# A minibinder for a putative (di)nucleoside polyphosphate hydrolase

The starting design was a 66-residue minibinder that laid three strands against a putative (di)nucleoside polyphosphate hydrolase from Bacillaceae. Nothing was measured in the laboratory: the structures were computed, and each effect was judged from the modelled interface.

Target sequence: MKTRKAVGAIVTHKNRFLIVRKVTINTRMGKELQNGMWDFVKGGVEDEDETVEASMRRELLEETGSVAYTLKKRFNETISFAFPENIQTKIGYYNQITTMFHFEYVGDGKDLEANDKEINQICFVHEQALLSLLEHEESKEFVTRNRSQIISEK

Starting binder sequence: QKKQVEMYPAIKRKGESVEELKKRGLKDFEEELKKKGIVLDSKWKVYMDVDEDGELNIVAIKKLPQ

Structure prediction before any mutation:
Amino acid sequence: MKTRKAVGAIVTHKNRFLIVRKVTINTRMGKELQNGMWDFVKGGVEDEDETVEASMRRELLEETGSVAYTLKKRFNETISFAFPENIQTKIGYYNQITTMFHFEYVGDGKDLEANDKEINQICFVHEQALLSLLEHEESKEFVTRNRSQIISEK
Amino acid sequence: QKKQVEMYPAIKRKGESVEELKKRGLKDFEEELKKKGIVLDSKWKVYMDVDEDGELNIVAIKKLPQ
């Protein structure tokens, strides 16, 4: 049984966090519309990606239209979950492991454009709003555990 | 997926305090929402932050039933 590989980014700008509203999900049968779900930019690693950082930059470009991201770090900790057993047999994966990165957005905001096929909103929000918006508990837990590595206390 | 979200940006005016910016921004936000048929009632949580450059960001979040 295989592990599904993914990447995700916590992107900061002026102590605010990038969050996107995803309106599609990828399934084995193709893209499907869903009610909007707020999350970090995340996506699957593709065979054509040279590195996991390349995967992450490709997803950032695809979802936000921008390349203006400076890598701050690759976290040692990943986000992982096991698929339910009935799903495991259908998809051939036991679990998913998401490699997480911290990037700083260094653009001027004018290059940001939501990819209408996948997301419909791009926002930078303060931590309290971020935690209220994030729908996956593992994303909330990850940012909380790693907060000191991401933002400066004043 | 179970949330409605509205956002409003504003920039601090010369001589305006942070508290005056928040009051003005919220009032303007409420007027824009009214055009969409939205009233910020007790089902909405409202977050406001102002950065060092005087940029206000308002985020209003309503958890939808179901």

The binder's first strand placed Val5 and Met7 against a largely nonpolar patch formed by the target's Trp38, Cys123 and Leu133. Its Tyr47, Val59 and Ile61 covered the target's helical residues Gln128, Ala129, Ser132 and Leu133. Its acidic Asp49, Asp51, Asp53 and Glu55 formed salt bridges with the target's Lys14 or Arg16.

Each mutant carried one replacement in the binder and was compared with the reference, the best design up to that point.

## 1. Leucine in place of Lys3

Introducing leucine in place of Lys3 increased the predicted affinity. The lysine, on the first strand, had hydrogen-bonded to the target's backbone at Ser132 and Leu133. Leucine instead rested against Leu133 and Glu135, and the binder's Lys2 gained contact with the target's Asn35. Covering nonpolar surface was probably worth more than hydrogen bonds that competed with water. This mutant became the reference.

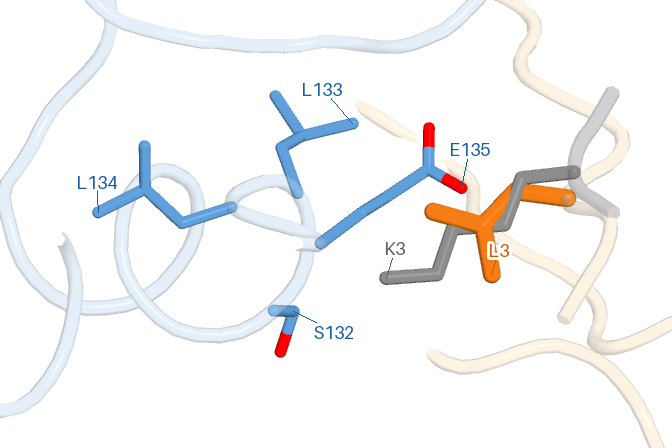
Leucine (orange) in place of Lys3 (gray), with target residues Ser132 to Glu135 (blue). These views use one predicted model apiece and draw its polar contacts as dashes; the text counts only contacts that most of the models share.

## 2. Glutamine in place of Asn57

According to the prediction, the mutant with glutamine in place of Asn57 bound far better than the reference. From the third strand, asparagine had hydrogen-bonded to the target's Phe124 backbone. Glutamine kept that bond, added bonds to the backbone and side chain of His126, and lay against Arg16 and Val125. The binder's Met7 also gained contact with Val125. The extra methylene apparently brought the amide within reach of partners for both its donor and acceptor groups. The replacement was carried forward alongside Leu3.

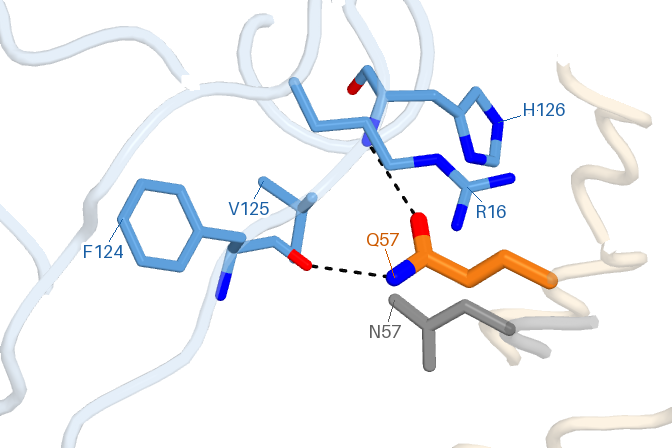
Glutamine in place of Asn57, with the target's Arg16, Phe124, Val125 and His126.

## 3. Phenylalanine in place of Tyr47

Phenylalanine in place of Tyr47 left an about equally good binder in the model. This second-strand ring still covered the target's Gln128, Ala129 and Ser132, but the hydrogen bond to Ser132 disappeared with the hydroxyl. That bond therefore seemed to contribute little. Tyrosine stayed.

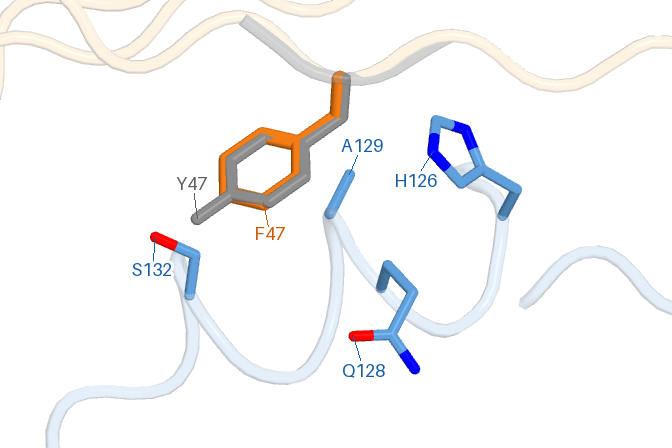
Phenylalanine in place of Tyr47, with the target's His126, Gln128, Ala129 and Ser132.

## 4. Tyrosine in place of Pro9

Predicted affinity increased with tyrosine in place of Pro9. The proline, on the first strand, had made no consistent contact with the target, and tyrosine only grazed Arg16 and Phe124. The binder's Asp49 meanwhile lost its salt bridge and backbone hydrogen bond with Arg16. These contacts did not explain the gain, although removing proline, which lacks a backbone NH, may have suited the strand. The reference now carried Leu3, Tyr9 and Gln57.

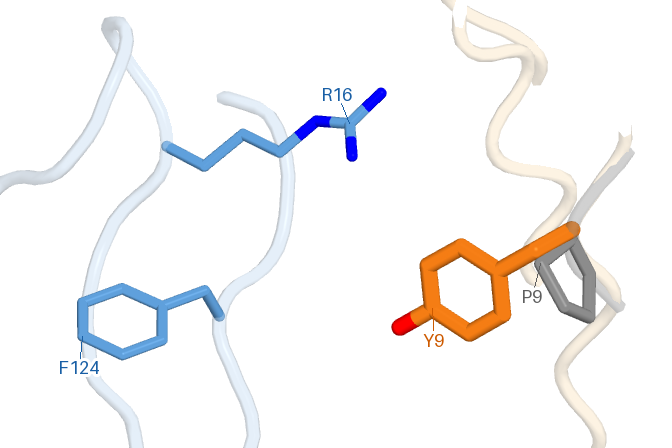
Tyrosine in place of Pro9, with the target's Arg16 and Phe124.

## 5. Histidine in place of Tyr9

Introducing histidine in place of Tyr9 left the computed affinity essentially unchanged. The smaller ring brushed the target's Arg16 but no longer Phe124, and the binder's Lys2 lost contact with the target's Asn35. The earlier gain thus seemed not to require tyrosine in particular, though tyrosine was retained.

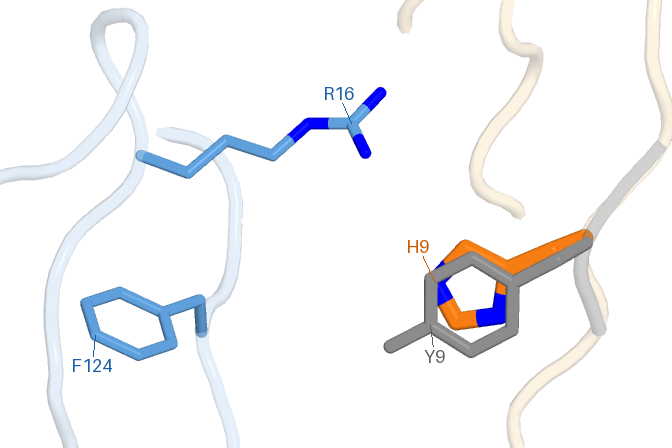
Histidine in place of Tyr9, with the target's Arg16 and Phe124.

## 6. Glutamine in place of Glu55

The mutant with glutamine in place of Glu55 was predicted to bind much like the reference. In the reference, this third-strand glutamate made a salt bridge and a backbone hydrogen bond with the target's Arg16. Glutamine kept the backbone bond and exchanged the salt bridge for a hydrogen bond. A neutral acceptor of the same length apparently sufficed. Glutamate stayed.

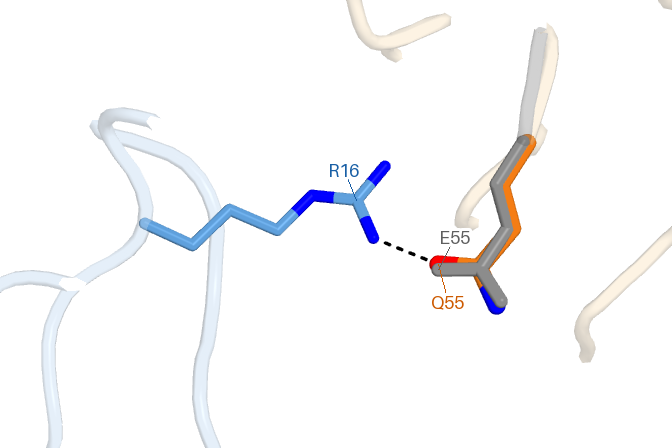
Glutamine in place of Glu55, with the target's Arg16.

## 7. Arginine in place of Leu56

Arginine in place of Leu56 left a far weaker binder in the prediction and was discarded. Both residues made only glancing contact with the target's Arg16, so the contacts offered no explanation. Side chains alternate along a strand, and this one lay between the target-facing Glu55 and Gln57. It may therefore have pointed into the binder's own core, where a charge would be costly.

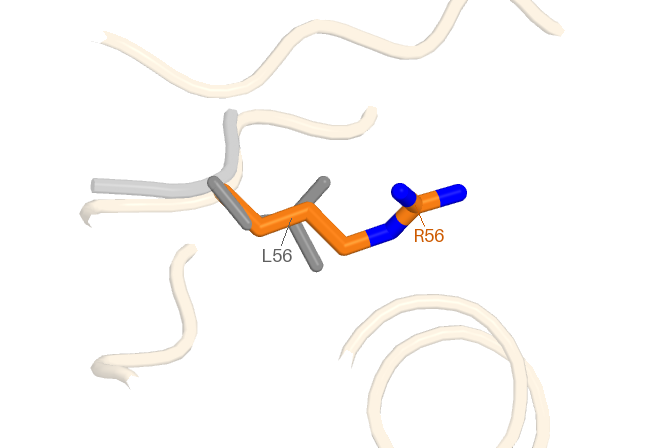
Arginine in place of Leu56, with no target residue near enough to be drawn.

## 8. Methionine in place of Gln57

Predicted affinity fell sharply with methionine in place of Gln57. Methionine lay against the target's Arg16, Val125 and His126, but made none of the hydrogen bonds to Phe124 and His126. The binder's Asp49 regained its salt bridge with Arg16, while Met7 lost contact with Val125. Asparagine had offered an amide with less reach, and methionine offered reach without an amide; the site appeared to need both. Glutamine stayed.

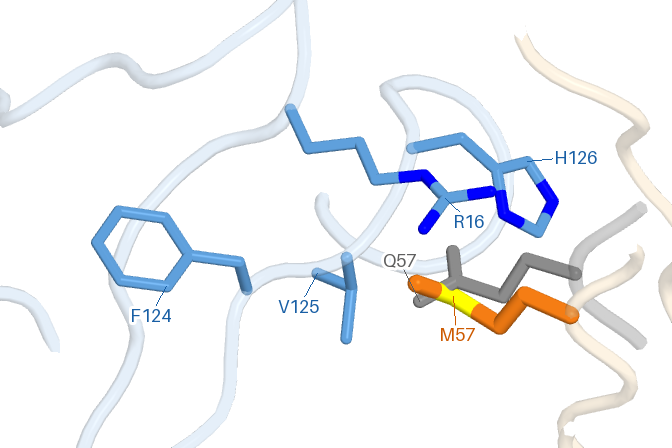
Methionine in place of Gln57, with the target's Arg16, Phe124, Val125 and His126.

## 9. Histidine in place of Tyr47

Introducing histidine in place of Tyr47 made no clear difference to the modelled affinity. Like tyrosine, it covered the target's Gln128, Ala129 and Ser132 and hydrogen-bonded to Ser132, although the binder's Met7 lost contact with the target's Val125. Together with the phenylalanine mutant, this suggested that a flat ring of either polarity served against the helix. The reference was unchanged.

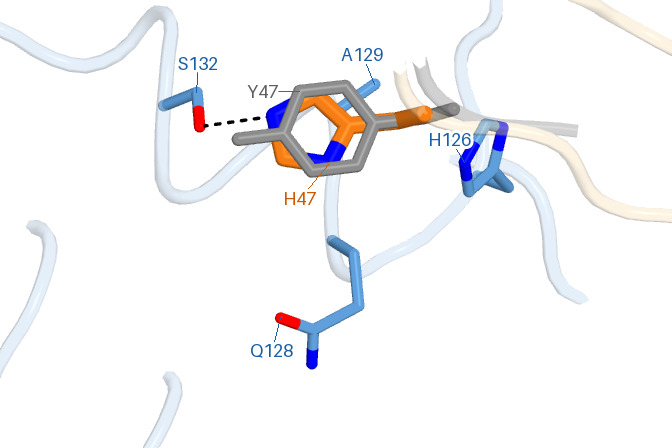
Histidine in place of Tyr47, with the target's His126, Gln128, Ala129 and Ser132.

## 10. Serine in place of Glu55

According to the prediction, the mutant with serine in place of Glu55 bound worse than the reference. The backbone hydrogen bond to the target's Arg16 survived, but the side-chain interaction did not. The binder's Asp51 also lost its salt bridge to Arg16, while Asp49 gained one. Serine was probably too short to engage the arginine as glutamate and glutamine had, and it was not kept.

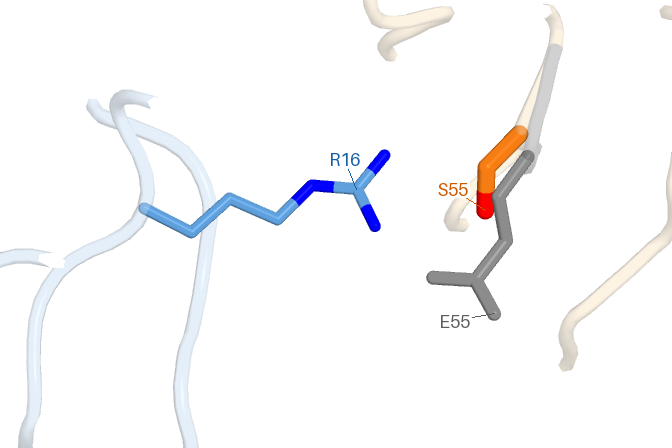
Serine in place of Glu55, with the target's Arg16.

## 11. Leucine in place of Val5

Leucine in place of Val5 left the binder about as good as before in the model. In the reference, this first-strand valine touched the target's Leu133, and leucine reached Trp38 as well. The nonpolar patch seemed to accommodate the larger side chain without rewarding it. Valine stayed.

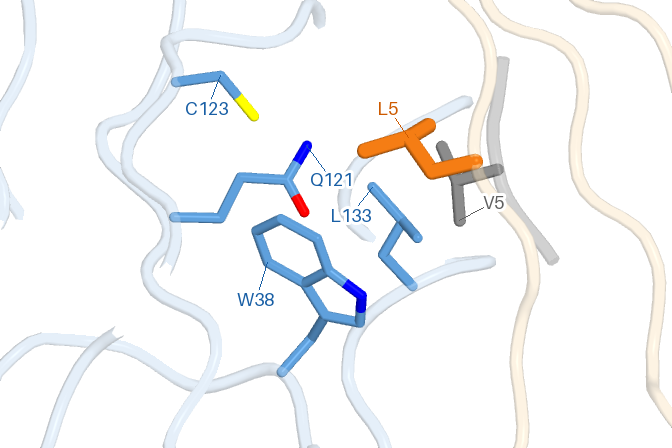
Leucine in place of Val5, with the target's Trp38, Gln121, Cys123 and Leu133.

## 12. Lysine in place of Glu55

Computed affinity decreased with lysine in place of Glu55. Lysine kept the backbone hydrogen bond to the target's Arg16 but lost the salt bridge. The binder's Gln57 also lost contact with Arg16, while Asp49 regained its bonds to it. Lysine had length, but it brought a like charge and could not accept a hydrogen bond from the arginine, which plausibly explained the decline. It was discarded.

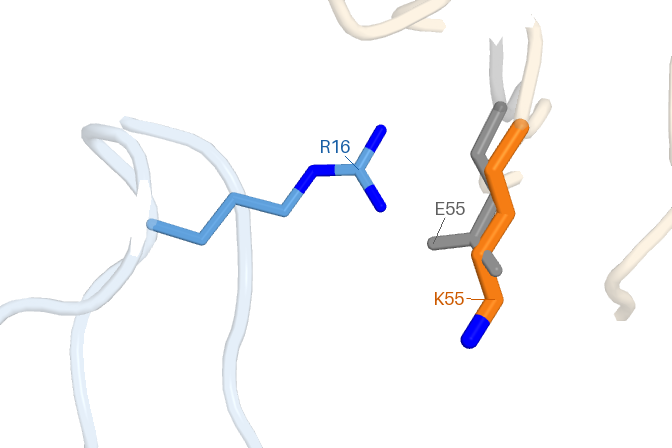
Lysine in place of Glu55, with the target's Arg16.

## 13. Leucine in place of Lys2

Introducing leucine in place of Lys2 left the predicted affinity about the same. Both side chains, at the start of the first strand, lay against the target's Asn35. This polar loop residue presumably offered leucine little nonpolar surface to cover, in contrast to Leu133 in the first mutant. Lysine stayed.

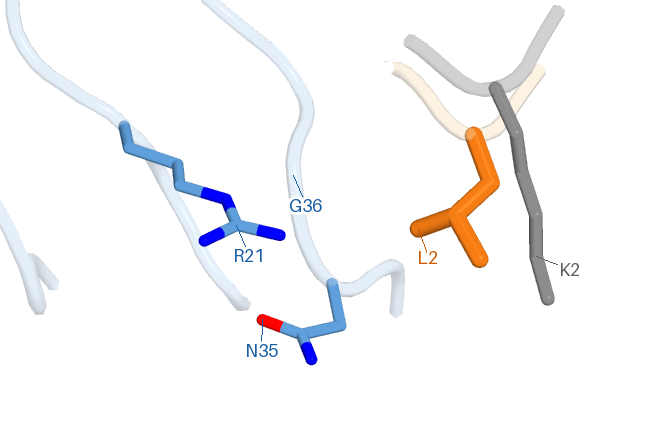
Leucine in place of Lys2, with the target's Arg21, Asn35 and Gly36.

## 14. Phenylalanine in place of Gln1

The mutant with phenylalanine in place of Gln1 was predicted to bind no differently from the reference. The terminal glutamine had skimmed the target's Glu135. Phenylalanine lightly touched both Asn35 and Glu135, while the binder's Lys2 lost contact with Asn35. The ring apparently found no pocket among these polar loops and was not adopted.

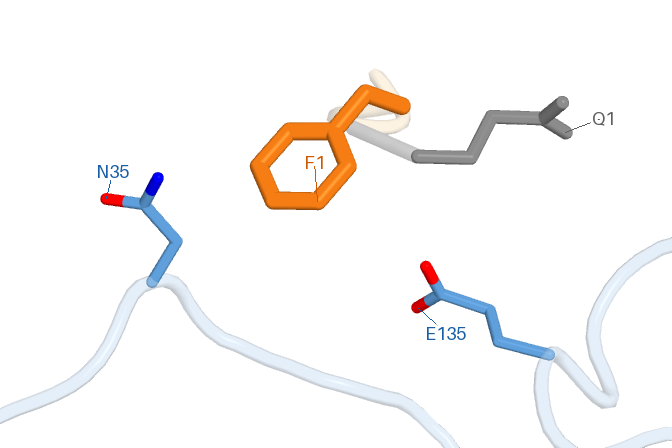
Phenylalanine in place of Gln1, with the target's Asn35 and Glu135.

## 15. Serine in place of Asp53

Serine in place of Asp53 left a binder of similar predicted strength. The aspartate, in the loop between the second and third strands, had formed a salt bridge with the target's Lys14, whereas serine made no lasting contact. A charge pair between two loops was probably well solvated and worth little. Aspartate stayed.

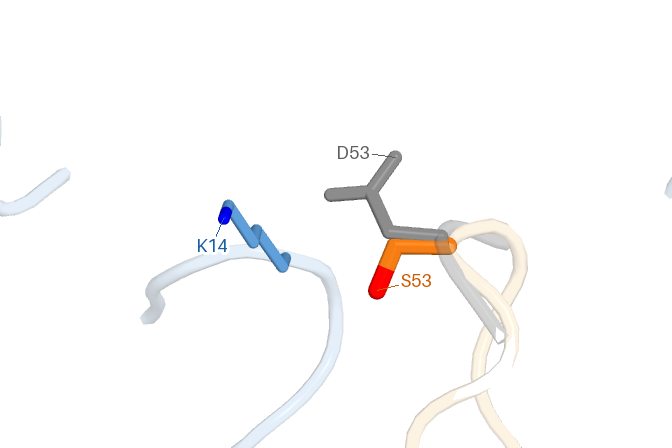
Serine in place of Asp53, with the target's Lys14.

## 16. Phenylalanine in place of Asp49

Modelled affinity dropped steeply with phenylalanine in place of Asp49. Both residues lay against the target's His126 from the second strand, but neighboring contacts suffered. The binder's Asp51 no longer rested against Arg16, Glu55 lost its backbone hydrogen bond to Arg16, and Gln57 lost contact with Val125. The bulky ring probably crowded this polar cluster, and it was discarded.

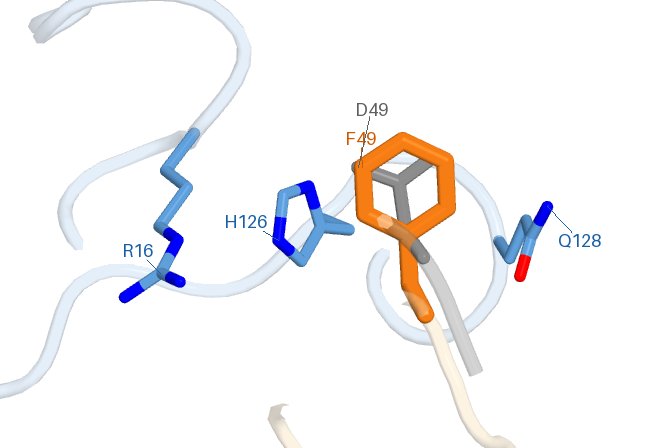
Phenylalanine in place of Asp49, with the target's Arg16, His126 and Gln128.

## The final design

The best design was the fourth mutant, which combined leucine in place of Lys3, tyrosine in place of Pro9 and glutamine in place of Asn57. It was predicted to bind far better than the starting design, and its interface was modelled with confidence.

Final binder sequence: QKLQVEMYYAIKRKGESVEELKKRGLKDFEEELKKKGIVLDSKWKVYMDVDEDGELQIVAIKKLPQ

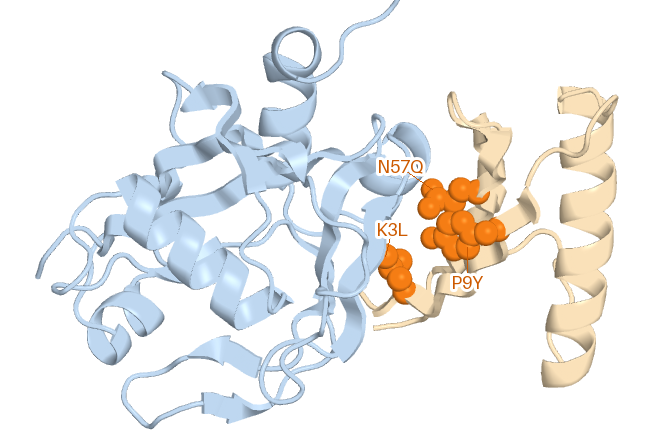
The final complex, with the target in pale blue, the binder in pale orange and the side chains that differed from the start as orange spheres.

## What the target wanted from a binder

Above all, the predictions favored glutamine at binder position 57, with an amide that reached the target's Phe124 backbone and His126. Beside it they favored a long hydrogen-bond acceptor, glutamate or glutamine, at position 55 facing the target's Arg16, and the small aspartate at position 49.

Against the target's Leu133 they favored leucine at position 3 and accepted valine or leucine at position 5. Any of the rings tried at position 47 served against the helix, and tyrosine or histidine was preferable to proline at position 9. The binder's Met7, Asp51, Val59 and Ile61 also contacted the target but were never varied, while the replacements at positions 1, 2 and 53 mattered little.

The predictions argued most strongly against removing the amide at position 57, placing arginine at position 56 or putting a bulky ring at position 49. They also disfavored a short or positively charged side chain at position 55.